Target, an ATPase from Flavobacteriaceae: MRLIRITLLLLLVSSIGFSQNNSFKTTIEVDGVCKMCKKRIEKACLKTKGVKFAVWNVKTHELNLIYNPKKVDLEAIKANIAAVGHDTNTLKAPEEVYVQLDACCKYRDPKVVEDHND

Starting design, a 92-residue minibinder: MEEELKELVELARKIFKKVYGANMSEERVEDYIEDMLMDGVKNPEELEEMYLIMYNFFIKILEEEAKDEEIYYLVEEFLKKLEKFAEKLLNV

Co-folded model of the target and the binder:
Amino acid sequence: MRLIRITLLLLLVSSIGFSQNNSFKTTIEVDGVCKMCKKRIEKACLKTKGVKFAVWNVKTHELNLIYNPKKVDLEAIKANIAAVGHDTNTLKAPEEVYVQLDACCKYRDPKVVEDHND
Amino acid sequence: MEEELKELVELARKIFKKVYGANMSEERVEDYIEDMLMDGVKNPEELEEMYLIMYNFFIKILEEEAKDEEIYYLVEEFLKKLEKFAEKLLNV
Repeated sequence: MRLIRITLLLLLVSSIGFSQNNSFKTTIEVDGVCKMCKKRIEKACLKTKGVKFAVWNVKTHELNLIYNPKKVDLEAIKANIAAVGHDTNTLKAPEEVYVQLDACCKYRDPKVVEDHND
Repeated sequence: MEEELKELVELARKIFKKVYGANMSEERVEDYIEDMLMDGVKNPEELEEMYLIMYNFFIKILEEEAKDEEIYYLVEEFLKKLEKFAEKLLNV
């Protein structure tokens, strides 16, 4: 009951669009293949000050982000993802980091990606 | 308020350690929770948004980690305390 009241208030008030200054929502593609990749990608995002929400979808390879643009920009988030071995469409992980991933996580190899498809 | 915030931080610390491992520093988890909740305190309309962002994030953790009974318990308790925290801020 109380959660319903909070939700109704949000619907009535949030239509004004006040959240854009403190919350920026975006979706980016991040390469990866498995649940281990999911946890590594999400942890890298959450360790970044200003990130509020980070969920990577193992099937679509889409990372849904919400962050405070006054505290961090998207390029810093991408840099932290690359630093743990995961490519985005605009910033690639250094080779020396990527090669340290477990063999089952080597997403640059098409055979590894095909092996994780259902 | 301060006691309730500390309880939320402690629960989040346990949840993030189980989900993301020991490399999640306790100081970073505290900063995350405080940043989320203190941003909402500055603007009541943003409080509801911050509550829903955090609620939805911990629901996603629950959906993906439900087989771990300890994570299930921790997330349920976190969400209960988060709701009470948000209600108190709206009633101030």

The site on the target was rich in lysine. It comprised a helix bearing Lys38, Lys39, Glu42, Lys43 and Leu46, strands bearing Lys52, Phe53, Val55 and Ile66, loops including Lys49, Asn68 and Lys71, and the largely hydrophobic N-terminal helix. All structures and binding effects described here were computed, and none was measured.

The first variant combined Y32V in binder helix 2 with E65Y in helix 3, and computed binding went down. Valine still touched target Lys52 but lacked the hydroxyl for tyrosine's hydrogen bond to its backbone, while Tyr65 gave up a salt bridge to target Lys39. Either change could have contributed, and the starting design remained the running best.

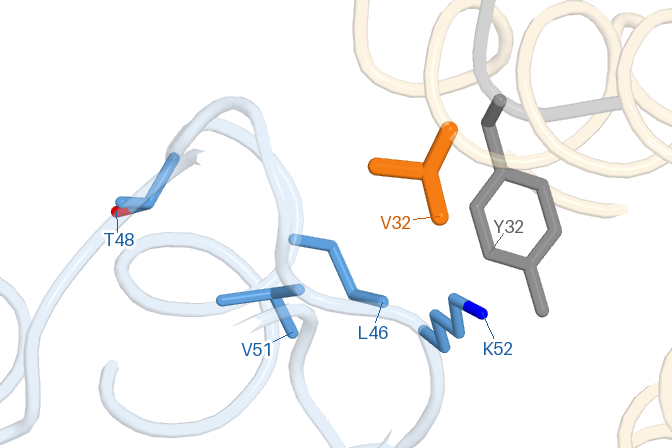
Y32V beside target Leu46, Thr48, Val51 and Lys52, with the old side chain gray, the new one orange and target residues blue. Only one of the repeated predictions is pictured each time, with dashes for its possible hydrogen bonds; the discussion ignores those that don't recur across predictions.

D31E, in helix 2, left computed binding about level and was not kept. The longer side chain formed a salt bridge with target Lys49 as binder Asp35 lost its own, suggesting that one ion pair had simply replaced another.

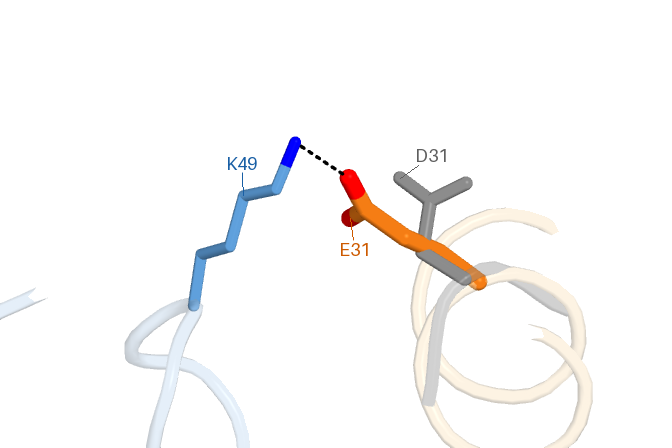
D31E beside target Lys49.

With E48L, M50E and N56S in helix 3, computed binding went up, giving a new running best. Met50 had rested against target Lys52, whereas Glu50 paired with its charge, a plausible source of the gain, although no change was isolated. Leu48 lost glutamate's contacts with target Leu9 and Leu10, and position 56 still only grazed target Phe53. Binder Asp31 and Asp39 also gained salt bridges to target Lys49 and Lys71, respectively.

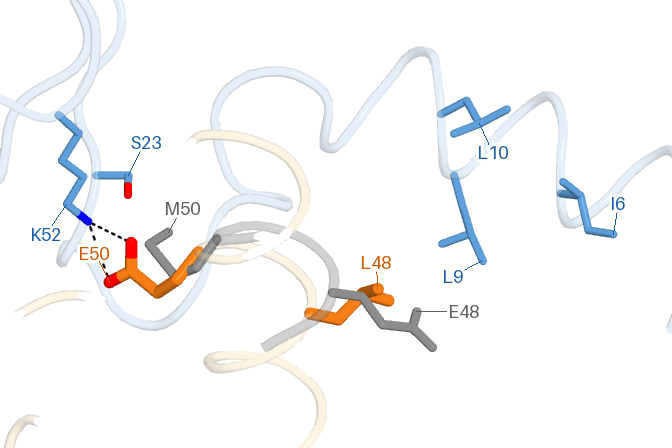
E48L and M50E with target Ile6, Leu9, Leu10, Ser23 and Lys52.

M36F, in helix 2, sent computed binding up and was carried forward. Both side chains lay against target Lys52, but the rigid ring may have offered a better surface for the lysine's hydrocarbon stem. Binder Gly21 and Ala22 also came into contact with target Lys43.

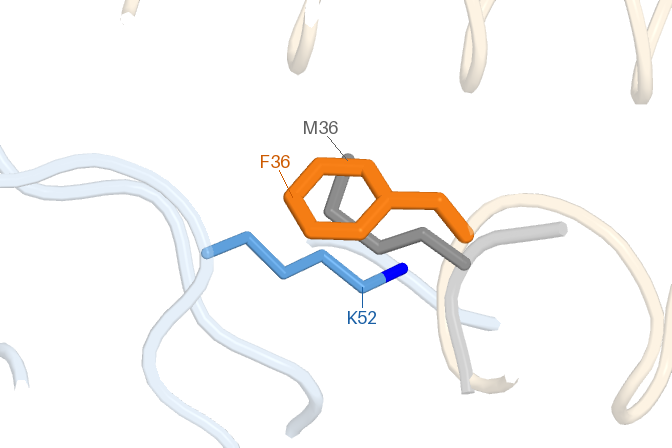
M36F beside target Lys52, with the old binder laid onto the new pose.

Computed binding went up with G21D, in the loop after helix 1, and E65K, and both joined the running best. Asp21 kept glycine's backbone hydrogen bond to target Lys43 and added a negative charge that may have suited this basic patch. Lys65 lost the salt bridge to target Lys39, which therefore appeared dispensable. The two effects were not separated.

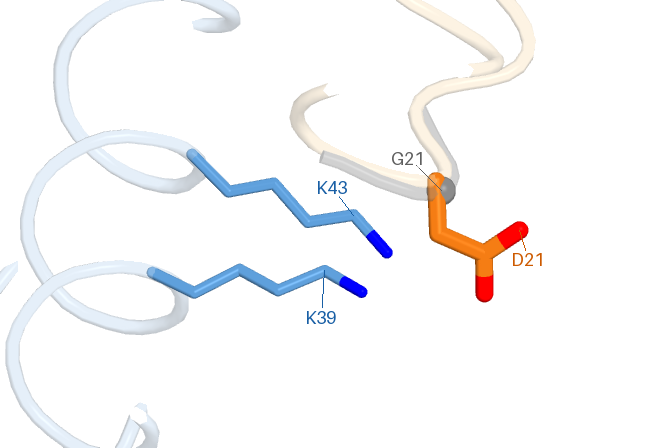
G21D with target Lys39 and Lys43.

A22L, F57R and E83K together brought computed binding down. In helix 3, Phe57 had covered target Leu46, Phe53 and Val55, but arginine reached only Phe53 and probably fitted this nonpolar patch poorly. Lys83, in helix 4, lost contact with target Leu3. Broader packing by the loop residue Leu22 against the target helix did not rescue the variant.

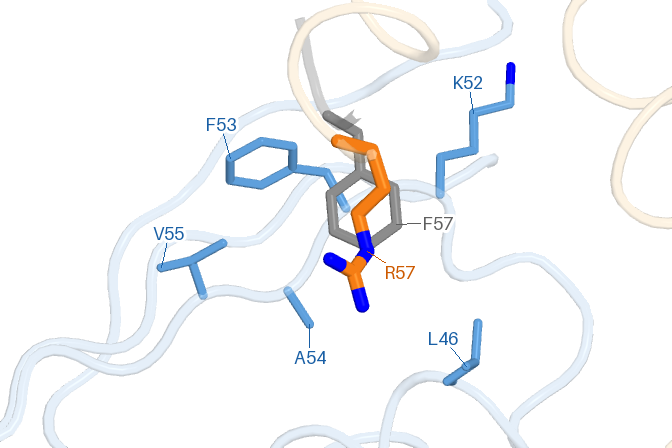
F57R with target Leu46, Lys52, Phe53, Ala54 and Val55.

For D21Q, F57Y and E83I, computed binding went down sharply. No reliable pose emerged, so contacts could not explain the result. Chemically, the variant removed two negative charges and added a hydroxyl to a ring that had occupied a hydrophobic patch.

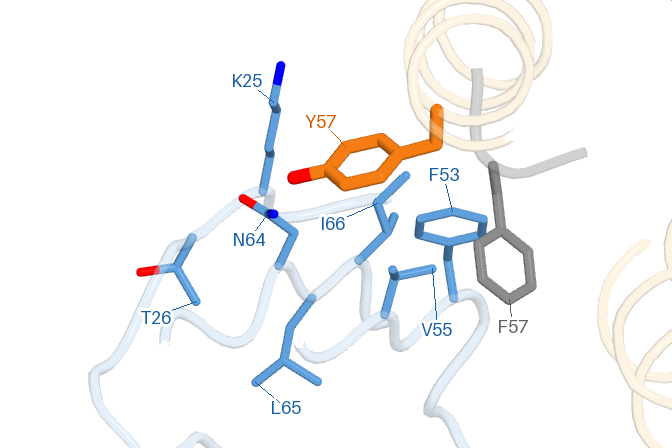
F57Y with target residues including Phe53, Val55 and Ile66.

The loop change D39E made no appreciable difference to computed binding and was not retained. Either acid formed a salt bridge with target Lys71, whose flexibility presumably accommodated both lengths.

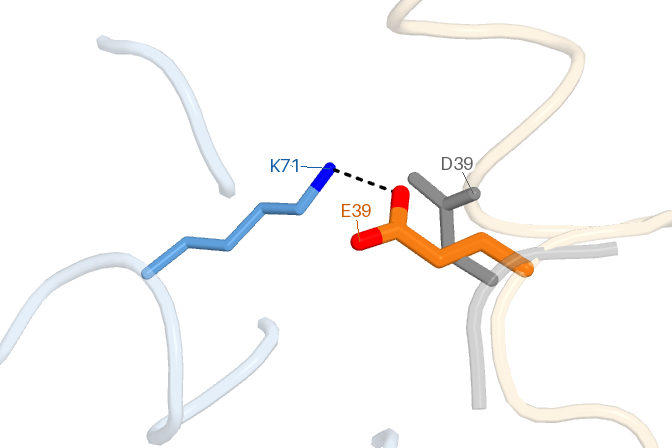
D39E beside target Lys71.

Pairing Y32Q with D39Y drove computed binding far down. Tyr32 had lain against target Leu46 and Lys52 and bonded to the latter's backbone, whereas glutamine made only a hydrogen bond to the backbone of target Val51. Tyr39 lost the salt bridge to target Lys71, the binder shifted, and its Asp35 lost several contacts. Aromatic packing and charge pairing may both have helped to seat helix 2.

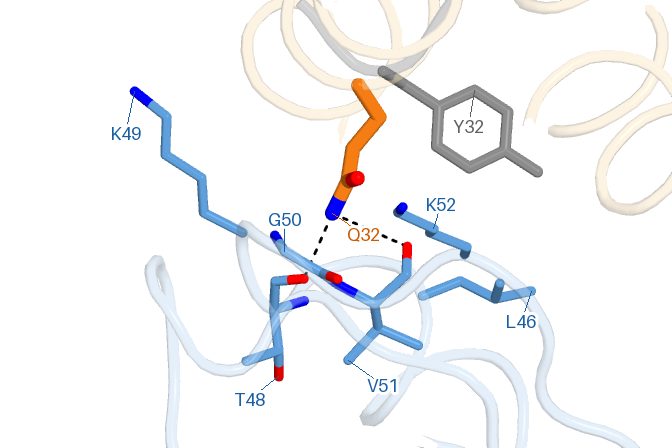
Y32Q with target Leu46 and Thr48 through Lys52.

Computed binding held roughly steady after R28D in helix 2, and the running best stood. Arg28 had touched target Lys49 and hydrogen-bonded to the backbone of target Leu46 and Thr48, while aspartate made no lasting contact. Those bonds may have contributed little, or a negative charge near the lysines may have offset their loss.

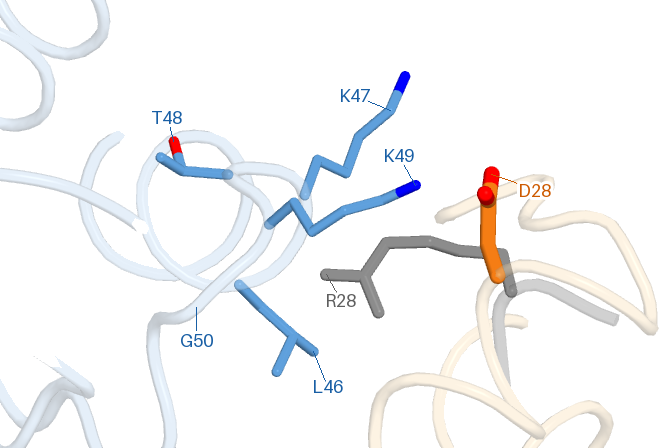
R28D with target Leu46 through Gly50.

D35T and I53A took computed binding steeply down. The variant could not be placed reliably, leaving only the old contacts as a guide. Asp35, in helix 2, had formed salt bridges to target Lys52 and Lys71 and a hydrogen bond to target Asn68, a network that neutral threonine could not fully reproduce. Alanine shortened a helix 3 side chain that had met target Ile66, so either loss may have mattered.

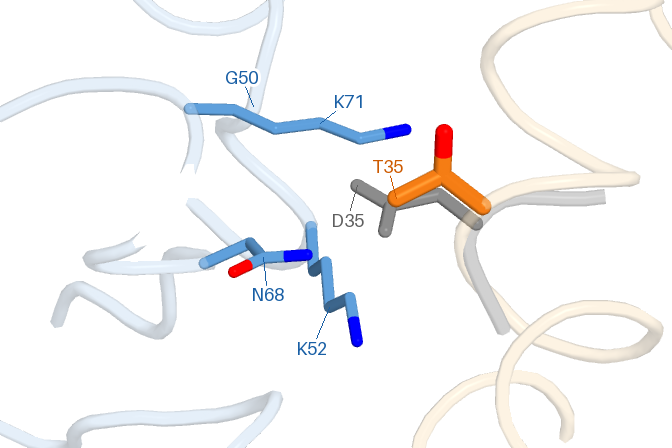
D35T with target Gly50, Lys52, Asn68 and Lys71, with the variant laid onto the earlier design's pose.

The variant carrying V41R and L48Q showed about the same computed binding and was set aside. The loop residue Val41 had only brushed target Asn22, and Leu48 had touched target Leu10. Neither replacement held a contact, suggesting that these interactions mattered little.

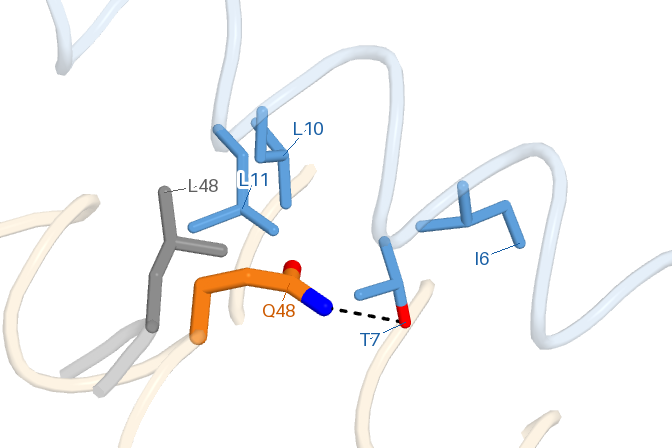
L48Q with target Ile6, Thr7, Leu10 and Leu11.

Computed binding went down with F36L, E64R and E87D. In helix 3, Arg64 relieved a like-charge approach to target Glu42 and formed a salt bridge there, but surrendered the one to target Lys38. Asp87, in helix 4, no longer reached target Ile6. Leu36 still touched target Lys52, yet binder Asp35 lost its hold on that lysine, a possible cause that could not be assigned to one change.

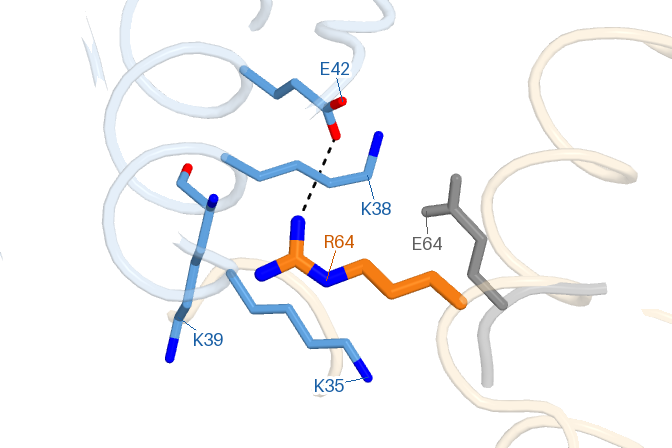
E64R with target Lys35, Lys38, Lys39 and Glu42, with the old binder laid onto the new pose.

When M24W was combined with F36E, computed binding went down markedly. The loop tryptophan lay against target Lys43, Leu46 and Lys47, where methionine had made only glancing contact, but the binder moved and its Tyr32 stopped packing against target Lys52. Glu36 touched that lysine without forming a salt bridge. Added loop bulk or loss of the ring may have unseated helix 2.

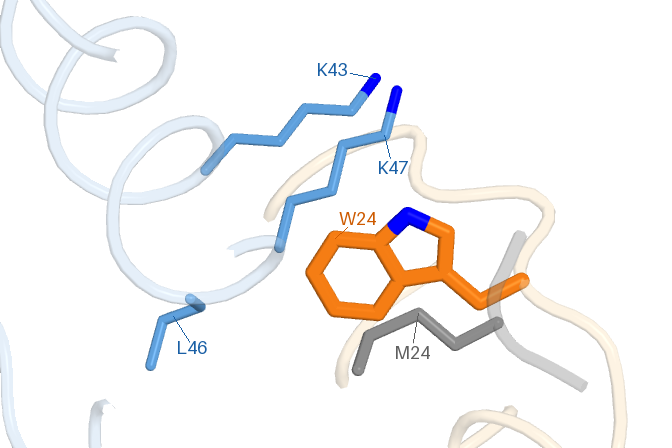
M24W with target Lys43, Leu46 and Lys47.

Y20F, E49D and Y51D sent computed binding a long way down. With no dependable pose, the cause remained uncertain. Tyr20, in helix 1, had rested on target Glu42, Lys43 and Leu46, and Glu49, in helix 3, on target Phe18. Tyr51 had met target Ile6 and Leu10, nonpolar partners probably ill suited to aspartate.

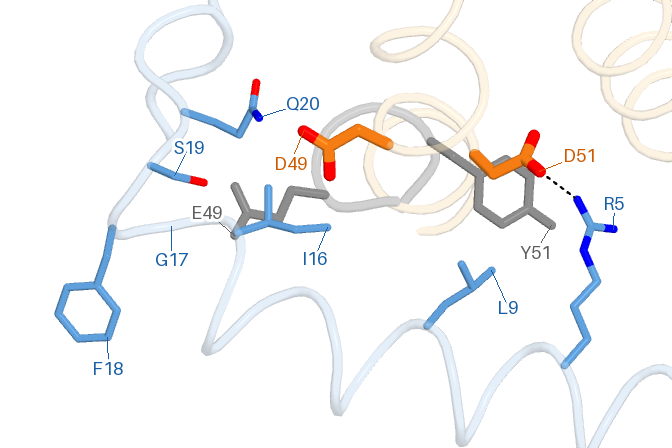
Y51D and E49D with target Arg5, Leu9 and Ile16 through Gln20.

On its own, E83K left computed binding essentially unchanged and was not adopted. Packing against target Leu3 and a hydrogen bond to its backbone both disappeared. This tolerance pointed to F57R or A22L as the likelier cause of the earlier decline involving all three.

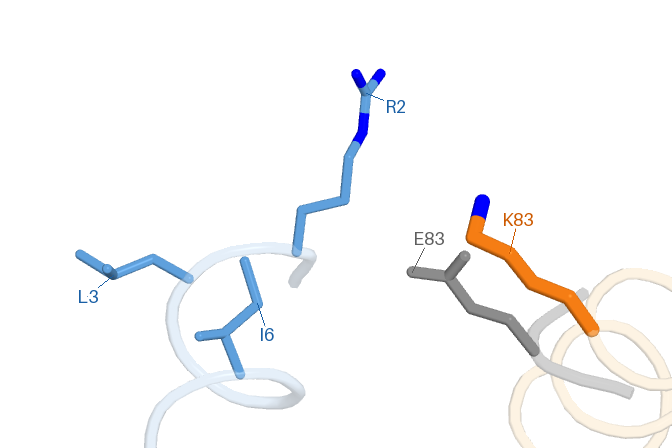
E83K with target Arg2, Leu3 and Ile6.

Computed binding also stayed about level with E49D alone, which was not kept. The shorter acid lost contact with target Phe18 at little apparent cost, implicating Y20F, Y51D or the combination in the earlier large drop.

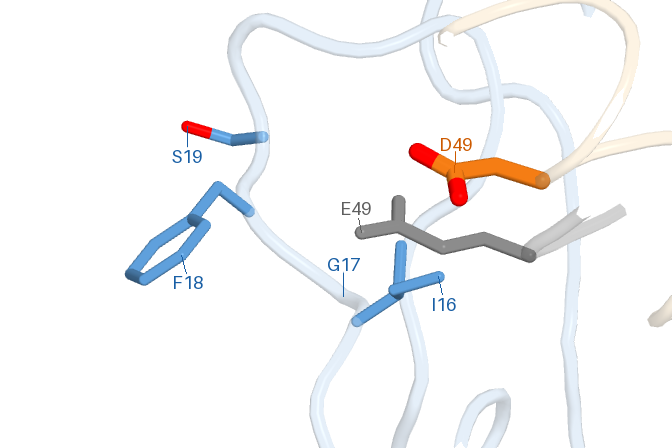
E49D with target Ile16, Gly17, Phe18 and Ser19.

The overall best design carried G21D, M36F, E48L, M50E, N56S and E65K. Its computed binding was far above that of the start, and its interface was predicted with confidence.

Final design: MEEELKELVELARKIFKKVYDANMSEERVEDYIEDFLMDGVKNPEELLEEYLIMYSFFIKILEEKAKDEEIYYLVEEFLKKLEKFAEKLLNV

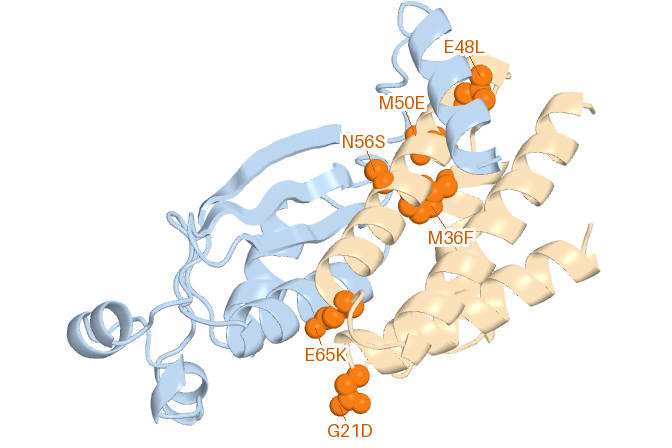
The final complex, with the target pale blue, the binder pale orange and side chains that differ from the start as orange spheres.

Overall, the predictions favored a binder that surrounded target Lys52 with aromatic rings at positions 32 and 36 and acids at 35 and 50, with Asp35 and either acid at 39 also engaging target Lys71. Beside this cluster, they favored nonpolar packing by Phe57 on target Leu46, Phe53 and Val55, by Ile53 on target Ile66 and by Tyr51 on target Ile6 and Leu10, with Tyr20 against the lysine-rich helix. Only Phe36 was shown to raise computed binding by itself, and the other preferences were inferred from contacts and combined changes. Binder positions 28, 31, 41, 48, 49 and 83 each tolerated a substitution. The predictions disfavored variants that removed the rings or acids around target Lys52 and Lys71, or put polar groups on the hydrophobic patches, even when contacts were gained elsewhere.